# Side-chain replacements in an antibody Fv against a Marinimicrobium protein

A binder at this site must satisfy acidic side chains and backbone polar groups while covering the tyrosines and prolines beside them. The target is a polyketide cyclase/dehydrase/lipid transport protein from Marinimicrobium. All structures and binding effects here are model predictions, and experiments might show otherwise.

Target sequence: MLFFDTEYLIRRPLTDVFSCLSDFQRYLMQLPEFYGAHLTTDDSSIAPGKVYWISVPEADYAYRTRLELIEVCSPERLVYDYQYTALENDTPLSAKEGPMPWDRARVALTCSACEEGTRVSAQMWVFGVQGFLARWKVNALKTTSARAQKSANDNMVRVIENLLDDSAADR

Starting Fv: VH: QVQLVQSGAEVKKPGASVKVSCKASGYFFIFDFIHWVRQAPGQGLEWMGRIIYFDGRTKYAPRLQDRVTMTRDTSTSTVYMELSSLRSEDTAVYYCARYAGGGLRYWGQGTTVTVSS VL: DVVMTQSPLSLPVTLGQPASISCKSSQSLLRSDGKTYLNWFQQRPGQSPRRLIYEVSKRTSGVPDRFSGSGSGTDFTLKISRVEAEDVGVYYCMQPIQLPFTFGQGTRLEIK

The two are predicted to dock like this:
Amino acid sequence: MLFFDTEYLIRRPLTDVFSCLSDFQRYLMQLPEFYGAHLTTDDSSIAPGKVYWISVPEADYAYRTRLELIEVCSPERLVYDYQYTALENDTPLSAKEGPMPWDRARVALTCSACEEGTRVSAQMWVFGVQGFLARWKVNALKTTSARAQKSANDNMVRVIENLLDDSAADR
Amino acid sequence: QVQLVQSGAEVKKPGASVKVSCKASGYFFIFDFIHWVRQAPGQGLEWMGRIIYFDGRTKYAPRLQDRVTMTRDTSTSTVYMELSSLRSEDTAVYYCARYAGGGLRYWGQGTTVTVSS
Amino acid sequence: DVVMTQSPLSLPVTLGQPASISCKSSQSLLRSDGKTYLNWFQQRPGQSPRRLIYEVSKRTSGVPDRFSGSGSGTDFTLKISRVEAEDVGVYYCMQPIQLPFTFGQGTRLEIK
């Protein structure tokens, strides 16, 4: 089930933009969505099968997100999956008690060069949406996501451009 | 940069209800944990409860759970705290705060609620 | 509930001198991830609380380096290396490891 399909412009070169977007450790925790979260991963290279864990701990209720790289085709295509798992006192809640009306999501980023920099096409699909209540929740979230997605796009552009400017200053 | 903007000051009579709003300057994120903390004049800070923005799940302080309701409106990116059966001891500044970095990172400007006869 | 106890409750300080505030919790603030969680807040007169310190010793972005936090287990300390006029206010510790979140009583810092 397609959840969003959006596009944004990063006014920086294609290879620099993709290198940053494919490296979650560089930018992900600087996004407002992940303030206060912890990102952990192993020392493996950025390639399909690499897994990241995002924790958002809170006193009696925390979320854990598993991110897995599915495709890393530099400089044009990045695909990753993510799954949300809610915890209570460090014990995973059942899938029925999770924060999402779906089991897994897949995000596909397609990057292309343009006159002003790099155009990024972003699409997300959600899987495991079962029953009328779950479908109703997904549709409600789509409405919220449309407005939130514009702000999230603006934040993504700002963070990536700032990171690339800081790296250039290190010449 | 996240700013939390709360509704304006309120004067209420005992037995009435008050509903205070809290809105992010941009938007609330799907995993935002929004807490409410109050402070009576000249007193310390008292945790009231928390709402998870995504699914609306709440936890309330046991002393207040019969009188407090926290809700959110995803169409306006706003969370609400409602306190019913107001008493003079509920006179306080009410803050919303966003959980980040292992604690309460971002605070609203506060909403003064005065309960007087 | 985790009880948070601050001392002193009133702290008159001369400008340019150091200040130290103690906070004790009724139980360990260590979580299963191996990290200890304690916040320090500053509340200036008429303002909202402002977070100074998180995870015992980490400064929040924009907080001057004259503020430092330390401690472990149940004993924690906030230090101001050189008190400035703008530091006047009430300081609170808070535990965020279990609900309800609980605060110390507050320490009022004043310039004498």
């Amino acid at each position: 089930m397609l959840f969003f399909d959006t596009e944004y412009l990063i006014r920086r070169p294609l290879t620099d933009v993709f290198s940053c977007l494919s490296d979650f450790q560089r930018y992900l925790m600087q996004l407002p969505e992940f303030y206060g979260a912890h990102l952990t991963t192993d020392d493996s290279s950025i390639a399909p099968g690499k897994v990241y864990w995002i924790s958002v701990p809170e006193a009696d209720y925390a979320y854990r997100t598993r991110l897995e790289l599915i495709e890393v085709c530099s400089p044009e295509r990045l695909v990753y999956d993510y799954q949300y798992t809610a915890l209570e006192n460090d014990t995973p809640l059942s899938a029925k008690e999770g924060p999402m009306p779906w089991d897994r999501a897949r995000v596909a980023l397609t990057c292309s060069a343009c006159e002003e920099g790099t155009r990024v096409s972003a699409q997300m699909w959600v899987f495991g949406v079962q029953g009328f209540l779950a479908r109703w929740k997904v549709n409600a979230l789509k409405t919220t996501s449309a407005r939130a997605q514009k702000s999230a796009n603006d934040n993504m552009v700002r963070v990536i451009e700032n990171l690339l400017d800081d790296s250039a200053a290190d010449r | 940069q996240v700013q939390l903007v709360q509704s304006g000051a309120e004067v209420k009579k005992p037995g009435a209800s008050v509903k205070v709003s809290c809105k992010a300057s941009g938007y609330f994120f799907i995993f935002d944990f929004i807490h409410w903390v109050r402070q009576a004049p000249g007193q310390g800070l008292e945790w009231m409860g928390r709402i998870i923005y995504f699914d609306g799940r709440t936890k309330y302080a046991p002393r207040l759970q019969d009188r407090v309701t926290m809700t959110r409106d995803t169409s306006t990116s706003t969370v609400y705290m409602e306190l019913s059966s107001l008493r003079s001891e509920d006179t306080a500044v009410y803050y919303c705060a966003r959980y980040a970095g292992g604690g309460l990172r971002y605070w609203g400007q506060g909403t003064t609620v005065t309960v007087s006869s | 509930d985790v009880v948070m106890t601050q001392s002193p409750l009133s702290l008159p300080v001369t400008l340019g001198q150091p200040a130290s505030i103690s906070c004790k919790s009724s139980q360990s603030l260590l979580r299963s991830d191996g990290k200890t969680y304690l916040n320090w807040f500053q509340q200036r007169p008429g303002q909202s609380p402002r977070r100074l310190i998180y995870e015992v010793s980490k400064r929040t972005s924009g907080v001057p380096d004259r503020f430092s936090g330390s401690g472990s287990g149940t004993d924690f300390t906030l230090k101001i290396s050189r008190v400035e006029a703008e530091d006047v206010g009430v300081y609170y510790c808070m535990q965020p490891i279990q609900l309800p979140f609980t605060f110390g009583q507050g320490t009022r810092l004043e310039i004498k």

The prefixes H: and L: mark the binder's heavy and light chains, and unprefixed residues belong to the target. Numbering is sequential along each chain.

## 1. Glutamine in place of H:Tyr27

When introduced into this binder, glutamine in place of H:Tyr27 is predicted to impair binding. In the starting design, this CDR-H1 ring rests on the helical Ala148 and Ala152. Glutamine may cover that nonpolar patch less well, although the candidate cannot be placed reliably on the target.

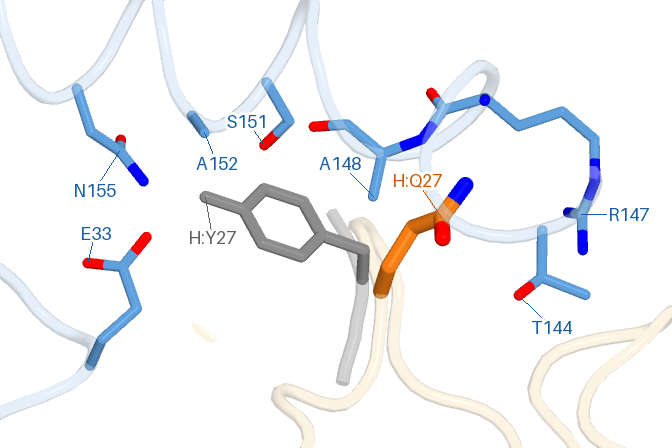
Glutamine (orange) in place of H:Tyr27 (gray), with target residues including Ala148 and Ala152 in blue. Here and below, any dashes link polar atoms that lie close in one sampled model; the text counts only contacts that most of the models share.

## 2. Replacements at H:Tyr99 and L:Tyr37

Given histidine in place of H:Tyr99 and arginine in place of L:Tyr37, the candidate is expected to fall short of the running best. H:Tyr99, in CDR-H3, lies against Pro57 and Glu58 and hydrogen-bonds to the Pro57 backbone, whereas L:Tyr37 only grazes His38 and Pro57. The heavy-chain position has more to lose, but the new geometry is uncertain and neither replacement is isolated.

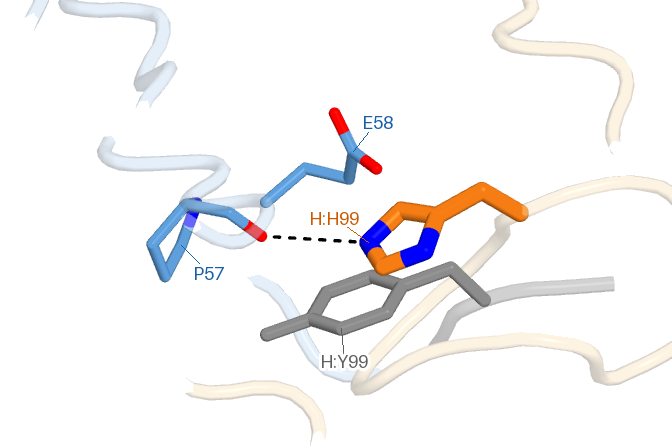
Histidine in place of H:Tyr99, with Pro57 and Glu58.

## 3. Replacements at H:Gly101, L:Arg31 and L:Asp33

With isoleucine in place of both H:Gly101 and L:Asp33, and glutamine in place of L:Arg31, the candidate is a worse predicted binder than the running best. Beforehand, the arginine hydrogen-bonds to the Glu58 backbone, the glycine skims Tyr35 and Gly36, and the aspartate brushes His38. Crowding or a lost bond could be responsible, but no dependable structure settles the matter.

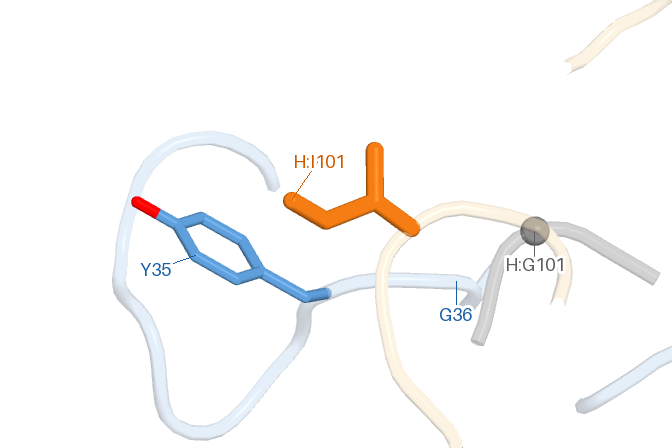
Isoleucine in place of H:Gly101, with Tyr35 and Gly36.

## 4. Asparagine in place of H:Phe29

Asparagine in place of H:Phe29 seems to hurt modelled binding. The CDR-H1 phenylalanine lies against Glu33, and a small amide may offer too little surface there, though its position is unresolved. The starting design remains the running best.

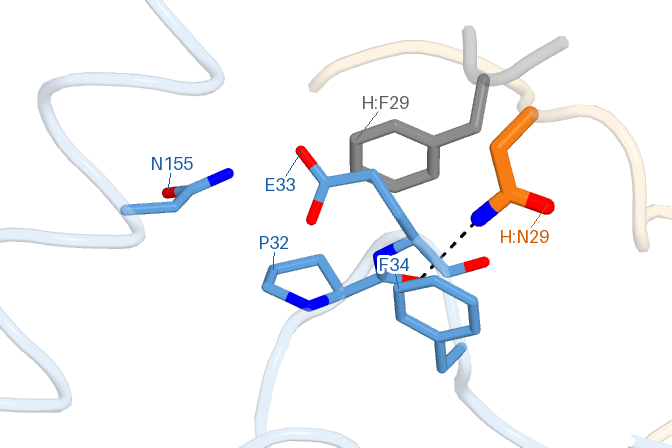
Asparagine in place of H:Phe29, with Pro32, Glu33 and Phe34.

## 5. Replacements at H:Phe54, L:Pro96 and L:Ile97

When valine is introduced in place of H:Phe54, serine in place of L:Pro96 and leucine in place of L:Ile97, the predicted complex is much tighter. The CDR-H2 phenylalanine touches Pro99, Met100, Pro101 and Leu141, while valine here keeps only Pro99. Both CDR-L3 positions stay at the fringe of Ala59. Elsewhere, H:Arg50 settles against Glu58, and H:Arg57 loses its bond to the Glu97 backbone.

A smaller side chain may let the Fv seat better, but the contacts do not clearly explain so large a gain. All three replacements are carried forward.

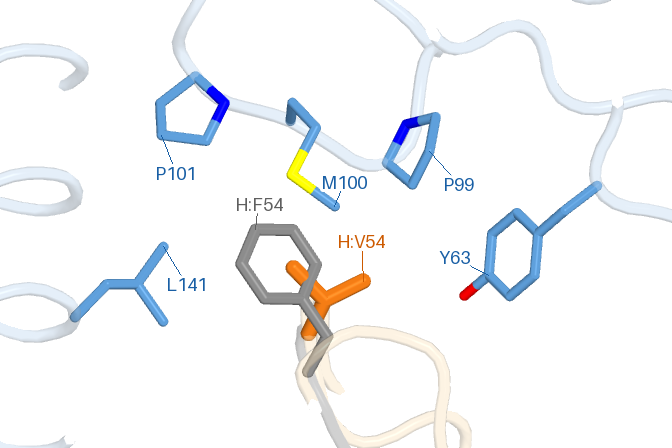
Valine in place of H:Phe54, with Pro99, Met100, Pro101 and Leu141.

## 6. Tyrosine in place of L:Lys35

The complex bearing tyrosine in place of L:Lys35 is predicted to be far tighter than with the running best. Both CDR-L1 side chains meet His38, but a flat group plausibly fits the imidazole better than a flexible lysine. H:Phe28 gains contact with Ser145 and Ala148, and H:His35 with Glu58, while H:Tyr27 leaves Ala148 and H:Phe29 leaves Glu33. The tyrosine is kept.

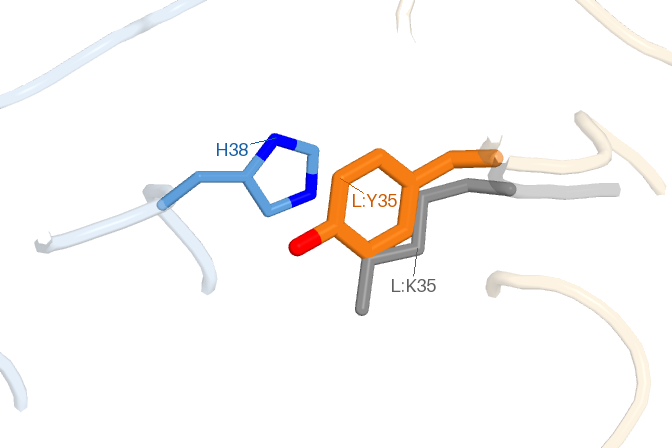
Tyrosine in place of L:Lys35, with His38.

## 7. Replacements at H:Phe28 and H:Gly101

Introduced together, isoleucine in place of H:Phe28 and threonine in place of H:Gly101 impair predicted binding. The phenylalanine spans Glu33, Ser145, Ala148, Gln149 and Ala152, and its backbone hydrogen-bonds to Glu33. Isoleucine retains only Ala148. Threonine touches Gly36 but gives up the glycine's backbone-to-backbone hydrogen bond with Tyr35. Either loss could outweigh a salt bridge gained between H:Lys59 and Asp60.

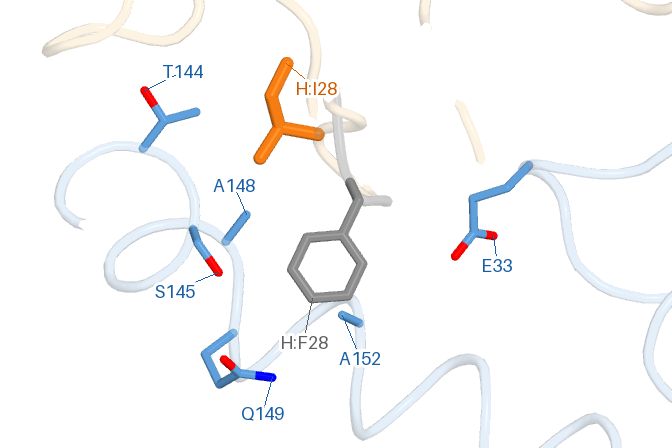
Isoleucine in place of H:Phe28, with Glu33, Ser145, Ala148 and Ala152.

## 8. Tryptophan in place of H:Gly101

Given tryptophan in place of H:Gly101, the candidate is expected to bind less well than the running best. The indole covers Tyr35 and Gly36, but the backbone bond to Tyr35 disappears, as does the contact of H:Arg105 with that residue. Close approach of the CDR-H3 backbone appears to matter more than added surface.

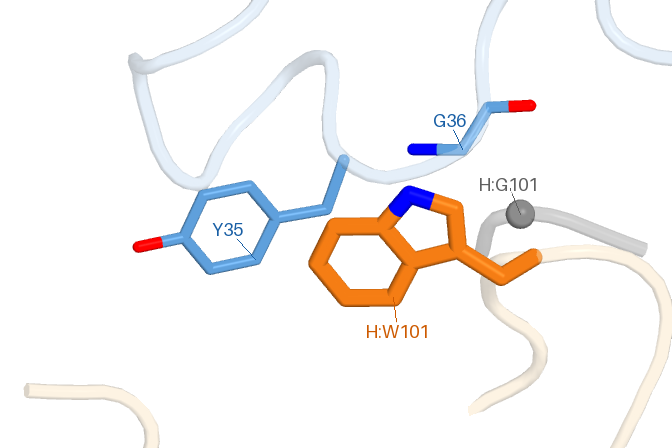
Tryptophan in place of H:Gly101, with Tyr35 and Gly36.

## 9. Replacements at H:Phe28 and L:Thr60

With threonine in place of H:Phe28 and aspartate in place of L:Thr60, the candidate is a better predicted binder than the running best. H:Thr28 gives up the ring's helix contacts but keeps the backbone bond to Glu33 and adds a side-chain hydrogen bond to it. In CDR-L2, aspartate turns a glancing approach to Tyr35 into close contact with a hydrogen bond. Either polar pairing may account for the gain, and both replacements are carried forward.

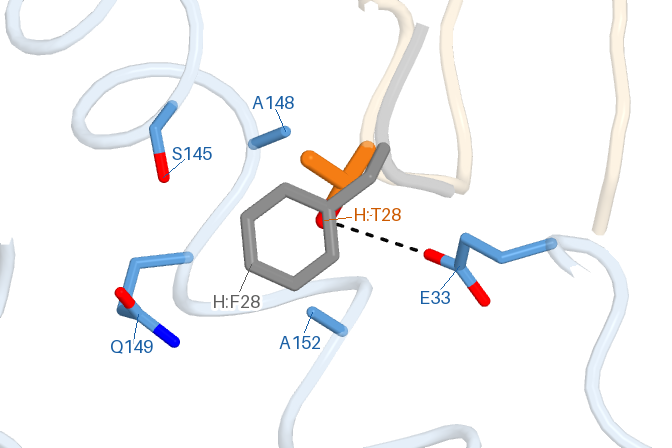
Threonine in place of H:Phe28, with Glu33, Ser145, Ala148 and Ala152.

## 10. Replacements at H:Arg57, H:Arg105 and L:Leu97

Lysine in place of H:Arg57, alanine in place of H:Arg105 and isoleucine in place of L:Leu97 together seem about neutral for computed binding. Lysine loses the hydrogen bonds to Tyr61 and the Glu97 backbone, alanine loses contact with Tyr35, and isoleucine remains peripheral to Ala59. These arginine contacts may be dispensable, or offset as L:Arg31 shifts from Pro57 to Ala59. The running best is unchanged.

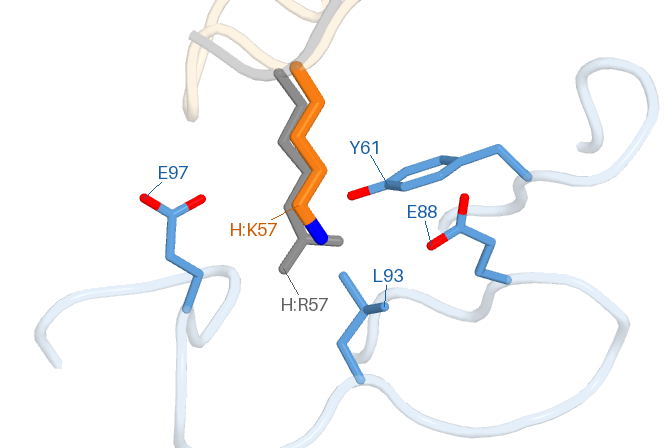
Lysine in place of H:Arg57, with Tyr61, Leu93 and Glu97.

## 11. Replacements at H:Ile52, H:Tyr99 and L:Leu97

When glutamate is introduced in place of H:Ile52, histidine in place of H:Tyr99 and isoleucine in place of L:Leu97, the modelled complex is weaker. Glutamate trades nonpolar contact with Tyr61 for a hydrogen bond to Tyr63, bringing negative charge toward an acidic region. Histidine keeps Glu58 but loses Pro57 and its backbone bond, while L:Ile97 stays marginal. The result echoes candidate 2, though neither tests the histidine alone.

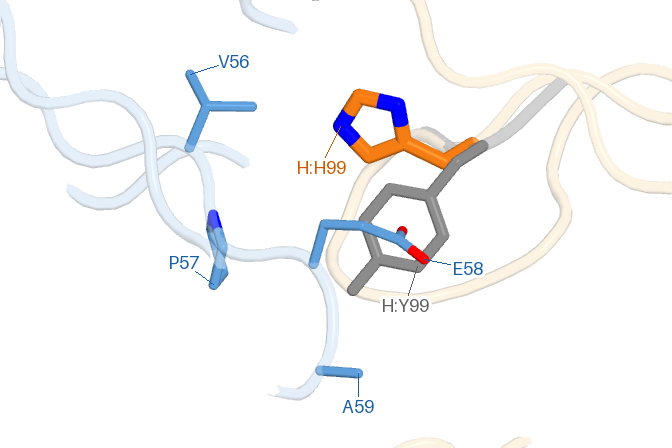
Histidine in place of H:Tyr99, with Val56, Pro57, Glu58 and Ala59.

## 12. Replacements at H:Phe29 and H:His35

The complex bearing glutamine in place of H:Phe29 and arginine in place of H:His35 is predicted to be looser than with the running best. Glutamine loses only a faint contact with Thr144. Arginine exchanges the histidine's close, hydrogen-bonded fit to Glu58 for a salt bridge, and H:Arg50 no longer rests against that glutamate. A second arginine may crowd the site despite its complementary charge, although the glutamine could also contribute.

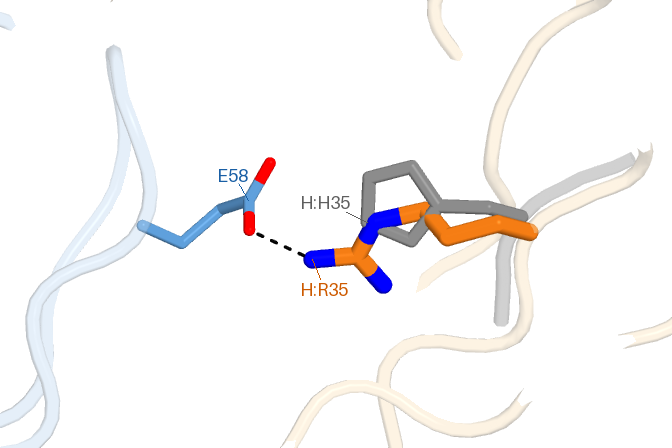
Arginine in place of H:His35, with Glu58.

## 13. Arginine in place of L:Tyr35

Introduced into this binder, arginine in place of L:Tyr35 has little effect on predicted binding. It preserves contact with His38 and adds a hydrogen bond there, while L:Ser32 loses its bond to Asp90. Since arginine is both planar and cationic, lysine's earlier disadvantage probably reflects shape more than charge. Tyrosine stays.

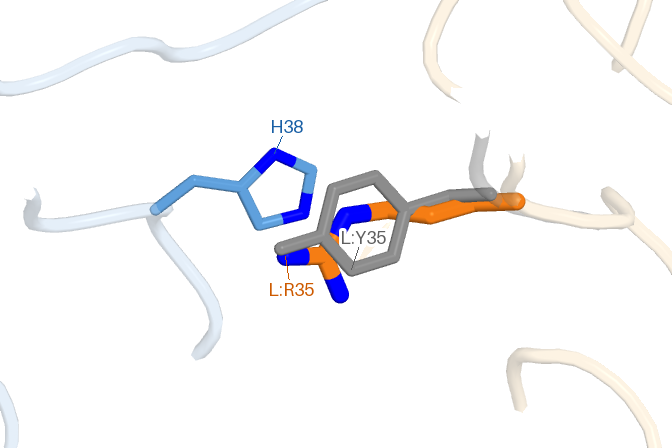
Arginine in place of L:Tyr35, with His38.

## 14. Lysine in place of H:Arg105

Given lysine in place of H:Arg105, the candidate is expected to roughly equal the running best in binding. Both long side chains lie against Tyr35, and together with candidate 10 this suggests a tolerant CDR-H3 position. Arginine is retained.

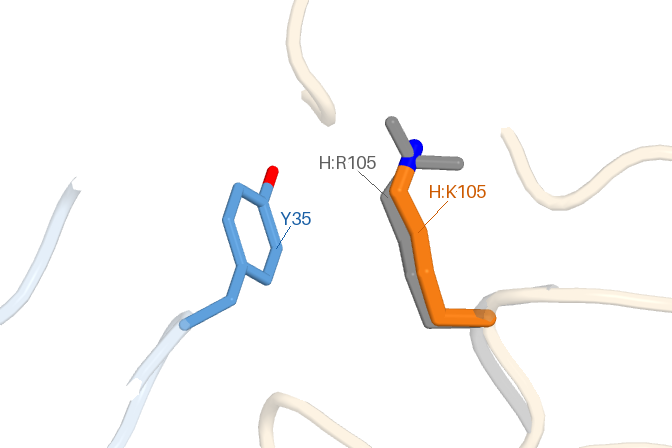
Lysine in place of H:Arg105, with Tyr35.

## What the predictions favor

Candidate 9 is the best overall, with predicted binding far better than that of the starting design. It carries H:Thr28, H:Val54, L:Tyr35, L:Asp60, L:Ser96 and L:Leu97.

Final Fv: VH: QVQLVQSGAEVKKPGASVKVSCKASGYTFIFDFIHWVRQAPGQGLEWMGRIIYVDGRTKYAPRLQDRVTMTRDTSTSTVYMELSSLRSEDTAVYYCARYAGGGLRYWGQGTTVTVSS VL: DVVMTQSPLSLPVTLGQPASISCKSSQSLLRSDGYTYLNWFQQRPGQSPRRLIYEVSKRDSGVPDRFSGSGSGTDFTLKISRVEAEDVGVYYCMQSLQLPFTFGQGTRLEIK

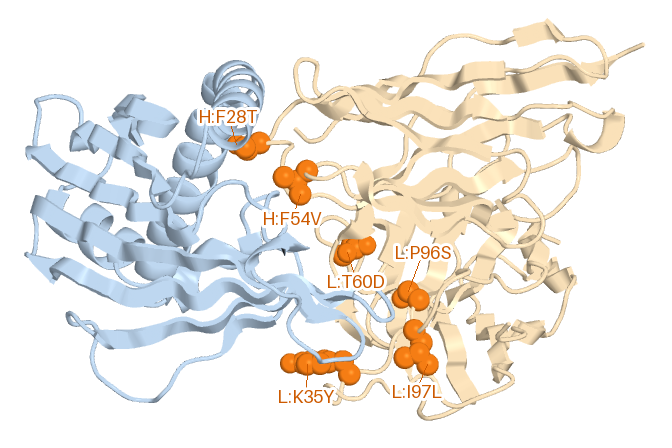
The final complex, with the target pale blue, the binder pale orange and side chains that differ from the start as orange spheres.

The modelled interface centers on Glu58, held by a hydrogen bond from H:His35, a salt bridge from H:Arg50 and the rings of H:Phe33 and H:Tyr99. Nearby, nonpolar H:Ile52 covers Tyr61, and H:Phe31 and H:Val54 cover Pro99 and Met100.

From single replacements, the predictions favor tyrosine or arginine at L:35 against His38, glycine at H:101 beside the Tyr35 backbone and, at least in the starting design, aromatic rings at H:27 and H:29. From combined replacements, and so less certainly, they favor a compact nonpolar residue at H:54, a small hydroxyl side chain at H:28 for Glu33, and a hydrogen-bond acceptor at L:60 for Tyr35.

The predictions disfavor lysine at L:35 and bulk at H:101. Histidine at H:99, glutamate at H:52 and arginine at H:35 also appear best avoided, although each is tested only alongside other replacements.